Biochemist: Which surface of the target does the binder cover? The target is a bacterial protein-tyrosine-phosphatase, and the design is an 83-residue minibinder.

Target sequence: MTKVLFVCLGNICRSPTAHGIFEKMIAEAGLQNHIGVDSCGTGAWHIGNPPDDRTIAAAAGRGYDLSALRARKLCAADFDDFDYILAMDTRNLADIIKNAPDNYPGRIQLLLDYLEDDNILEVPDPYYGNGEGFERVFGLIESACESLLKELTPVNA

Starting binder: QTDEEELAELGVDPADYSNLGKLSPEQLARARAALEKMLAEGTDYSERKLQRLIVLLNSIEFYQAARARRERRRHRRRHHRHQ

The two are predicted to dock like this:
């Protein structure tokens, strides 16, 4: 089983969005026995909280239910348990690297490296923005997750 | 050989930052030097490629700093240092 971890700062906006989208894509592709998914944050101040209400609303408008997700912090066990650790932005990437063992056998990537035609590598943090920021963030994440799923399809496993 | 060939020889994957954690200090220094030269001399990079090279260079610095931090922790844990 290939296990994927989405990482942002608080685990209430960007990484729960990726988690919920990718989990649904896996299920719709019939790949739930081949690919696992989770999400976490580099910061600790939202641990135990559900996603931001604006995140939940944006996802619900697109048919995704994120309401059961709860924030947690990136931990040492994640480097044992996950094959792909995907950062939303370069600050998240730096925090992952800070905690990674030197010989981590998995992959550490920026999520938007999976976008084909954009010159954007970072998912913007919508937390301090307006509702349009959440819709844009959702669109970017969805497009990258679609490409990620194609990369992970078991035909190459 | 080109700077891109140097990175490939070192096993540097510009889309996978974990490979940098497997490099020795010497190999990280070689990768950093190749990236700095590519950034200084390259003229036809797409915006995506340029951004990726910058992030890759910064990621090397993060691995170097992380190793230095762990070395300081190991040094301080030796009971006869500053005790």
């Amino acid at each position: 089983m290939t296990k994927v971890l989405f990482v942002c700062l608080g685990n209430i906006c960007r990484s729960p969005t990726a988690h919920g989208i990718f989990e649904k894509m896996i299920a719709e592709a019939g790949l739930q026995n081949h690919i696992g998914v989770d999400s976490c944050g580099t910061g600790a101040w939202h641990i135990g909280n559900p996603p931001d209400d604006r995140t939940i609303a944006a996802a619900a408008g697109r048919g995704y239910d994120l309401s059961a997700l709860r924030a947690r912090k990136l931990c040492a066990a994640d480097f044992d348990d996950f094959d792909y650790i995907l950062a939303m932005d370069t600050r998240n990437l730096a925090d992952i690297i800070k905690n990674a063992p030197d010989n981590y056998p998995g992959r550490i990537q920026l999520l938007l490296d999976y976008l084909e035609d954009d010159n954007i590598l970072e998912v913007p943090d919508p937390y301090y923005g307006n509702g349009e920021g959440f819709e844009r963030v959702f669109g970017l994440i969805e497009s990258a997750c679609e490409s990620l799923l194609k990369e992970l399809t078991p035909v190459n496993a | 050989q080109t700077d891109e060939e140097e990175l490939a020889e070192l096993g540097v994957d510009p889309a996978d930052y974990s490979n940098l954690g497997k490099l020795s200090p010497e190999q990280l220094a070689r990768a950093r030097a190749a990236l700095e030269k590519m950034l200084a001399e390259g003229t036809d990079y797409s915006e995506r490629k340029l951004q990726r090279l910058i992030v890759l260079l910064n990621s090397i610095e993060f691995y170097q700093a992380a190793r230095a931090r762990r070395e300081r922790r190991r040094h301080r844990r030796r009971h006869h240092r500053h005790q």

Structural biologist: It covers a strand and the helices and loops around it. Binder residues 15 to 18 lie along the target strand R107 to L110. The binder's fourth helix meets the target helix carrying T90, A94 and I97, and also reaches target D102, D113 and L121. All structures and binding changes here are computed predictions, not measurements.

Biochemist: What happens to binding when the binder carries R48L?

Structural biologist: It is predicted to deteriorate. Binder R48, in the fourth helix, hydrogen bonds to the backbone of target L112, D113, L115 and D118. A leucine side chain cannot make those bonds, which may explain the loss, though the variant cannot be placed reliably on the target. The starting design remains our baseline, the best so far.

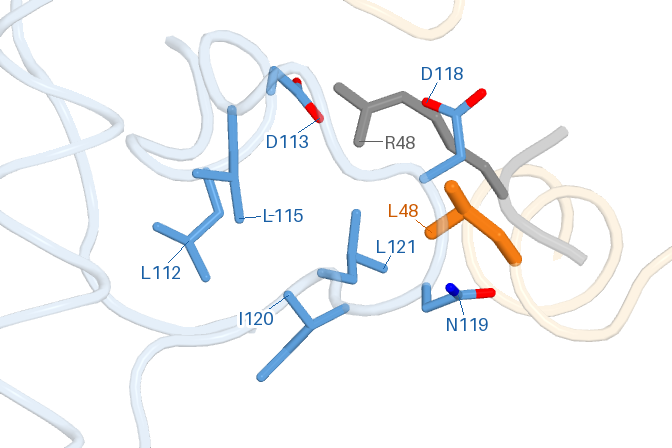
R48L near target L112, D113, L115 and D118, with the old side chain gray, the new one orange and target residues blue. In every panel, a dashed line is a polar contact in that particular model; only those that persist from model to model count as bonds in the text.

Biochemist: Is the effect of D16N on affinity positive, negative or null?

Structural biologist: Strongly positive in the prediction. Both versions of this binder loop residue rest against target R107 and hydrogen bond to the backbone of target I108. Nearby, binder Y17 loses contact with target L110, and binder S18 with target R107, so the contacts don't explain the gain. Perhaps a neutral amide is easier to bury against the strand than a carboxylate. D16N joins the baseline.

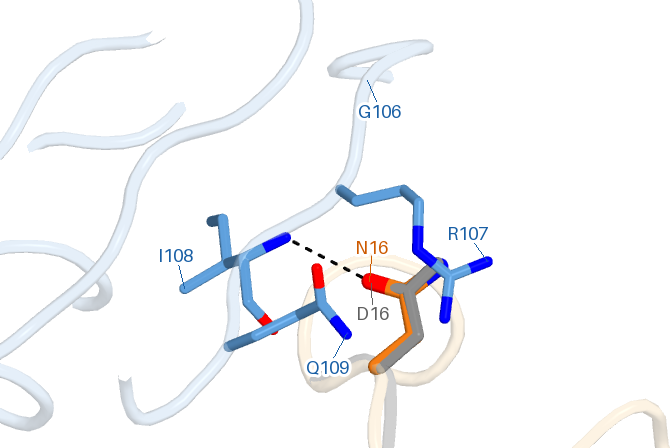
D16N beside target G106, R107, I108 and Q109.

Biochemist: Will G21N let the binder engage the target more strongly?

Structural biologist: No, modelled binding is much weaker. G21, in the binder's second helix, only grazes target D102, whereas asparagine presses against it. Binder Y17 gains contact with target I97, but binder R67 loses its salt bridge to D102. The added side chain may crowd that pairing, and the baseline keeps glycine.

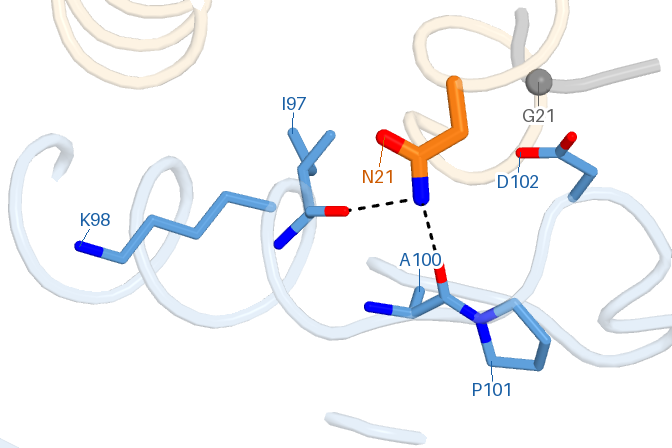
G21N with target I97, K98, A100, P101 and D102.

Biochemist: How does binding respond to R67K?

Structural biologist: It is expected to deteriorate sharply. At this fourth-helix position, lysine still forms the salt bridge to target D102. Elsewhere, binder R48 trades its bonds to the backbone of target D113 and L115 for a salt bridge with D113, and binder Y17 picks up target I97. The cause is unclear, but positive charge alone seems insufficient here.

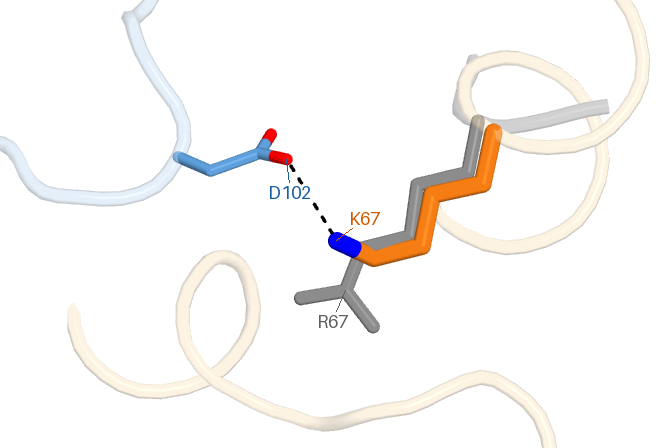
R67K beside target D102.

Biochemist: Which way does R67L move affinity?

Structural biologist: Downward, as computed. Leucine makes no lasting contact with the target, and target D102 loses its salt bridges to both binder R67 and R70. Binder Y17 and L20 gain contact with target I97, and binder E47 hydrogen bonds to target N119, but these apparently fail to compensate.

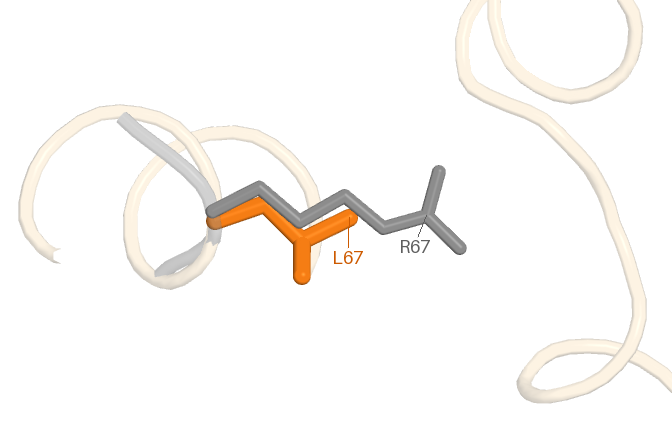
R67L with the old binder superimposed on the new pose, and no target residue near enough to draw.

Biochemist: Will R67I give a tighter hold?

Structural biologist: No, the predicted hold is much looser. The salt bridge to target D102 disappears, and isoleucine finds no stable partner. A short, branched hydrocarbon has little to offer a carboxylate, and no new contacts appear elsewhere, which may be why it fares worse than leucine.

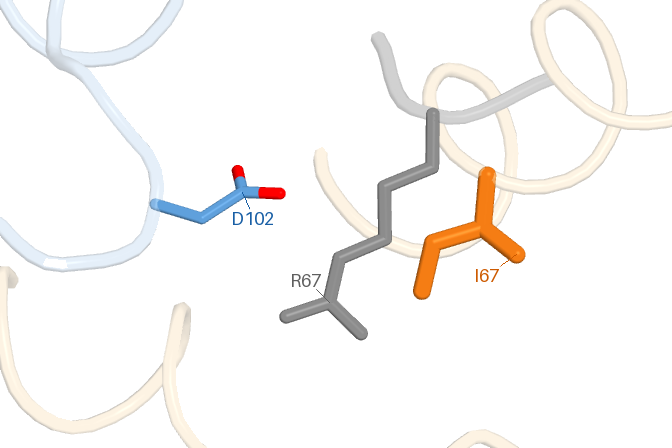
R67I with target D102.

Biochemist: What happens with R67T?

Structural biologist: Computed binding falls steeply. Threonine is polar, but it too gives up the salt bridge and keeps no consistent target contact, probably because it is too short to reach target D102. Taken with the lysine variant, this suggests that arginine's reach and forked hydrogen-bonding tip matter alongside its charge. R67 stays.

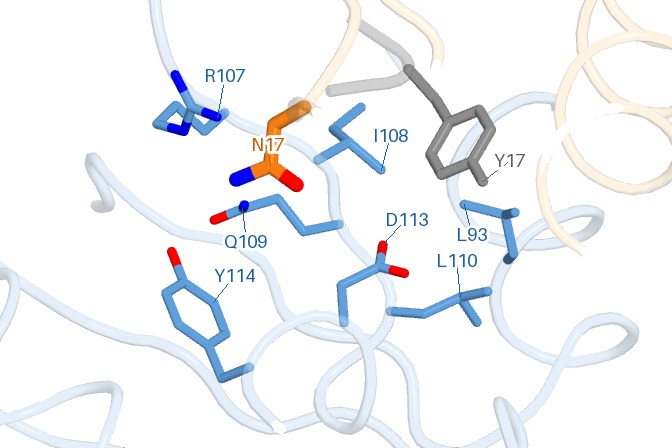
R67T with target D102.

Biochemist: Is Y17N positive, negative or neutral for affinity?

Structural biologist: The predicted effect is strongly negative. Y17, in the binder's second helix, lies against target L93 and I108 and pairs backbone to backbone with I108. Asparagine could in principle keep that backbone bond, but has no ring to cover those hydrophobic side chains. That is a plausible cause, although the variant's bound arrangement is uncertain.

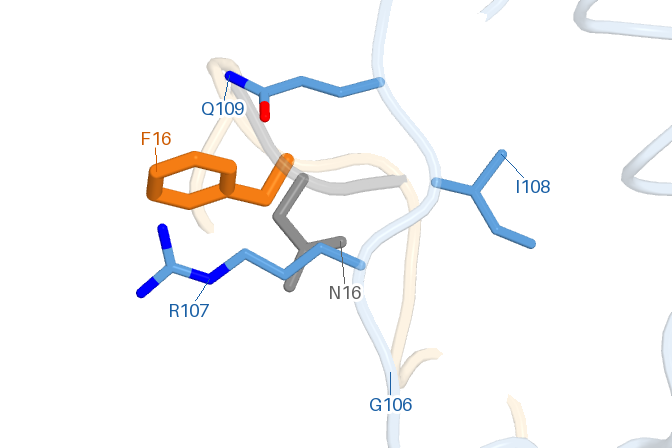
Y17N overlaid on the earlier design's pose, near target L93, I108, Q109 and L110.

Biochemist: Will N16F make the binder engage more strongly?

Structural biologist: No, far less strongly in the prediction. Binder N16 fits against target R107 and hydrogen bonds to the I108 backbone. Phenylalanine is bulkier, and its side chain has no polar group to offer the strand. No dependable placement emerges, so I can't say what it would touch.

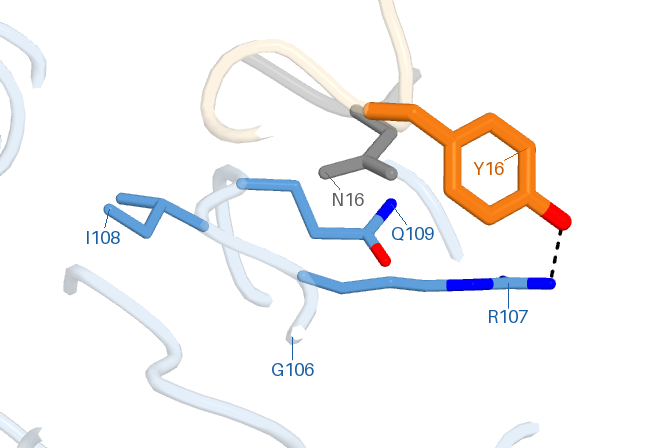
N16F beside target G106 through Q109.

Biochemist: And what becomes of binding with N16Y?

Structural biologist: It is predicted to drop sharply too, again with no clear docking arrangement. Tyrosine has a hydroxyl, but presumably too far out to replace asparagine's bond to target I108. Both aromatic variants suggest that this site suits a compact polar side chain, and the baseline retains N16.

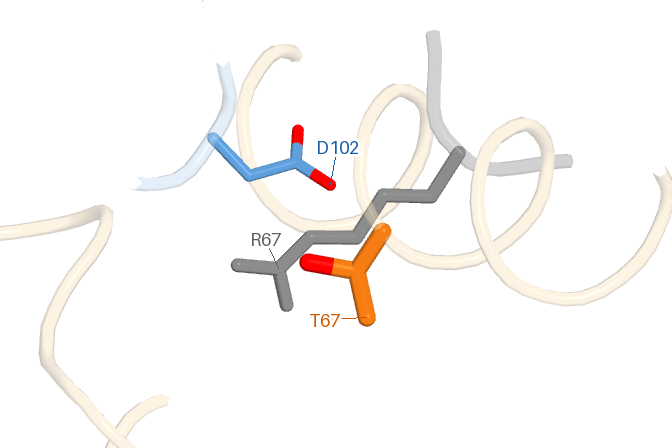
N16Y beside target G106 through Q109.

Biochemist: Does K22A add to affinity, subtract from it or do neither?

Structural biologist: It subtracts heavily from modelled affinity. In the baseline, K22 of the binder's second helix only brushes the target loop from D102 to P105, yet with alanine the binder's position becomes uncertain. Such light contacts don't explain so large a loss, though a positive charge near target D102 might help at a distance.

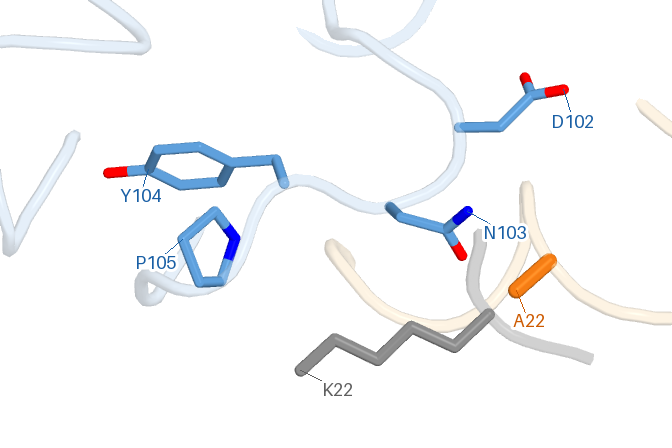
K22A near target D102, N103, Y104 and P105.

Biochemist: Will Q51K strengthen the interaction?

Structural biologist: No, it is expected to weaken it. Q51, in the binder's fourth helix, leans on target L121, while lysine finds no lasting contact and the binder shifts. Binder N16 gains a bond to the target G106 backbone as binder S18 loses its own, and binder L56 meets target L93. Binder R48 releases the target D113 backbone, and binder F62 leaves target A94. A charged side chain may be a poorer neighbor for L121.

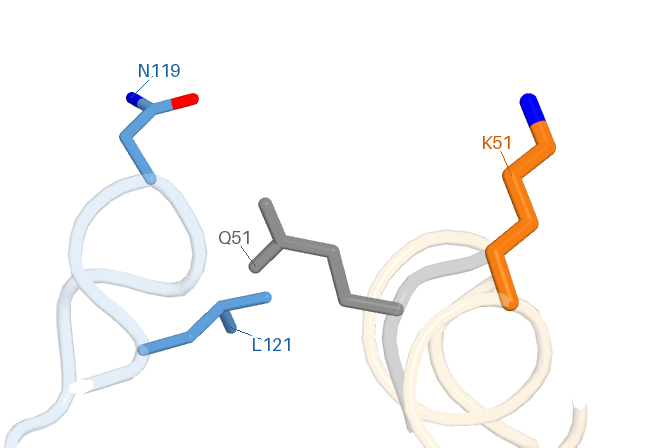
Q51K with target N119 and L121.

Biochemist: What happens when the binder carries K22M?

Structural biologist: Predicted binding deteriorates. Methionine settles against target N103, where lysine only skims the loop, so closer contact brings no net benefit. The loss is smaller than with alanine, which would fit side-chain length and charge each contributing something.

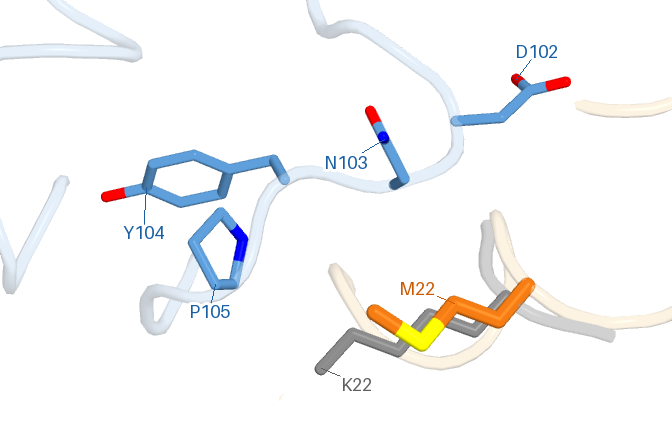
K22M beside the target loop from D102 to P105.

Biochemist: Is the effect of K22P positive, negative or null?

Structural biologist: Strongly negative, by the calculation. Proline removes the long, charged side chain beside the target's D102 loop, and lacks the backbone NH that helices normally use. It may distort the binder's second helix, but the complex is too uncertain to tell. The baseline keeps K22.

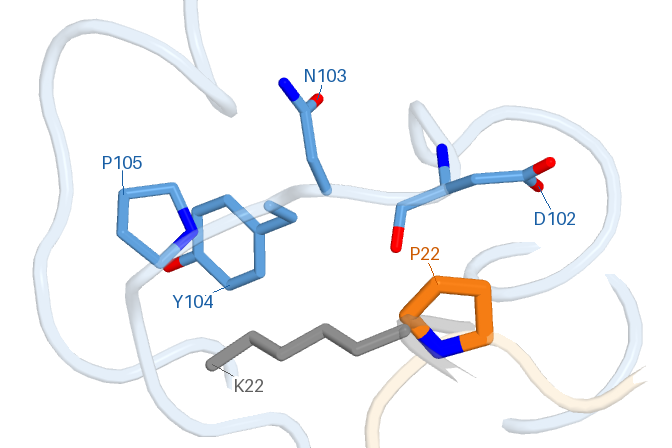
K22P overlaid on the earlier design's pose, with target D102 through P105.

Biochemist: Will A15K let the binder hold the target more strongly?

Structural biologist: Yes, stronger binding is predicted. This binder loop position keeps its backbone hydrogen bond to target Q109, and the longer side chain now reaches target D113. Lysine plausibly suits that acidic neighbor, although no salt bridge appears. Binder F62 gains contact with target K98, while binder R48 loses its bonds to the backbone of target D113 and D118. The baseline now carries A15K/D16N.

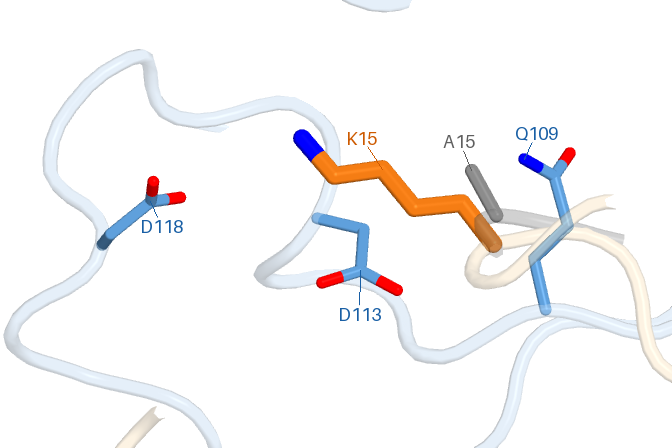
A15K with target Q109, D113 and D118.

Biochemist: How does binding change with S18T?

Structural biologist: It is computed to deteriorate greatly. S18, in the binder's second helix, touches target Y104 and I108 and hydrogen bonds to the G106 backbone. Threonine keeps the Y104 and G106 contacts, but exchanges packing against I108 for a bond to its backbone. Binder Y17 moves its packing from target I108 to Q109, binder D13 loses a salt bridge to target R107, and binder F62 leaves target K98. Binder R48 gains bonds to the backbone of target D118 and I120, yet the extra methyl seems to cost more by upsetting the fit along the strand. S18 stays.

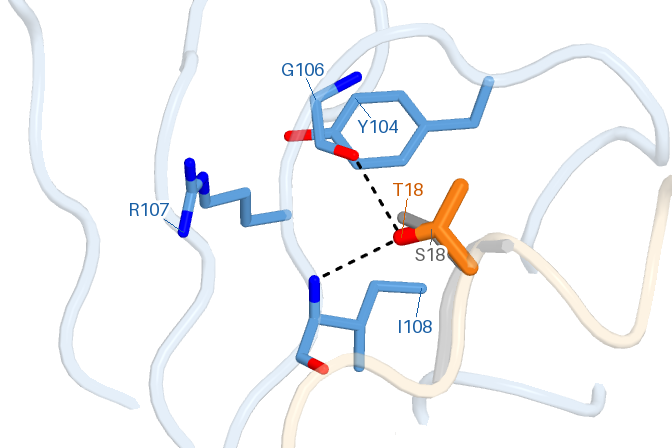
S18T among target Y104, G106, R107 and I108.

Biochemist: On this baseline, is the effect of R48L positive, negative or null?

Structural biologist: Positive for predicted affinity, so it is kept. Here binder R48 merely rests against target D118. Leucine instead meets target L121, a natural hydrophobic partner, and binder R52 also gains contact with L121. In the starting design, the same mutation removes a network of hydrogen bonds to the target backbone. With that network already gone, there is probably less to lose.

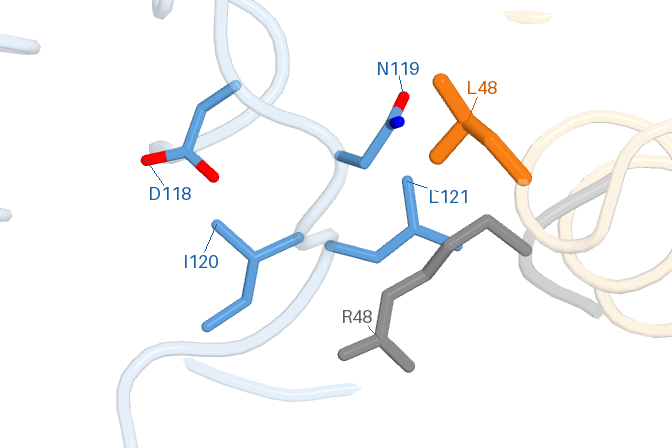
R48L beside target D118, N119, I120 and L121.

Biochemist: Which design ranks best overall?

Structural biologist: The A15K/D16N/R48L variant, which is predicted to bind far better than the start and has a confidently modelled interface.

Its sequence: QTDEEELAELGVDPKNYSNLGKLSPEQLARARAALEKMLAEGTDYSELKLQRLIVLLNSIEFYQAARARRERRRHRRRHHRHQ

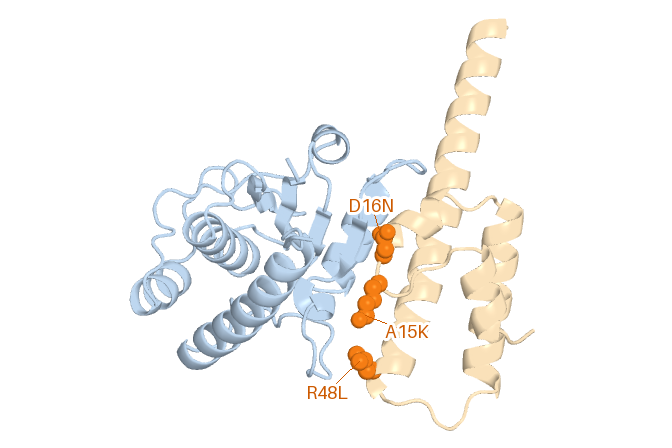
The whole final complex, with the target pale blue, the binder pale orange and the A15K/D16N/R48L side chains as orange spheres.

Biochemist: So what does this target want from a binder?

Structural biologist: Along the target strand, the predictions favor a close fit with backbone hydrogen bonds. That means a compact neutral amide at binder position 16, tyrosine at 17 over target L93 and I108, and a small serine at 18. Beside them, binder K15 reaches target D113 and binder D13 pairs with target R107.

On the binder's fourth helix, they favor arginine at 67, joined by R70, facing target D102. Binder R52 pairs with target D113, and binder V55, F62 and Y63 cover target T90, A94 and I97, though no variant tests these four, D13 or R70. Target L121 suits uncharged partners at binder positions 51 and 48, with leucine favored at 48 only in the setting where arginine's bonds to the backbone are already absent.

The predictions argue against aromatic bulk at binder position 16, losing the ring at 17, branching at 18, asparagine for glycine at 21, lysine at 51, and every replacement tried for K22 or R67. Even conservative swaps deserve caution beside the target strand and D102.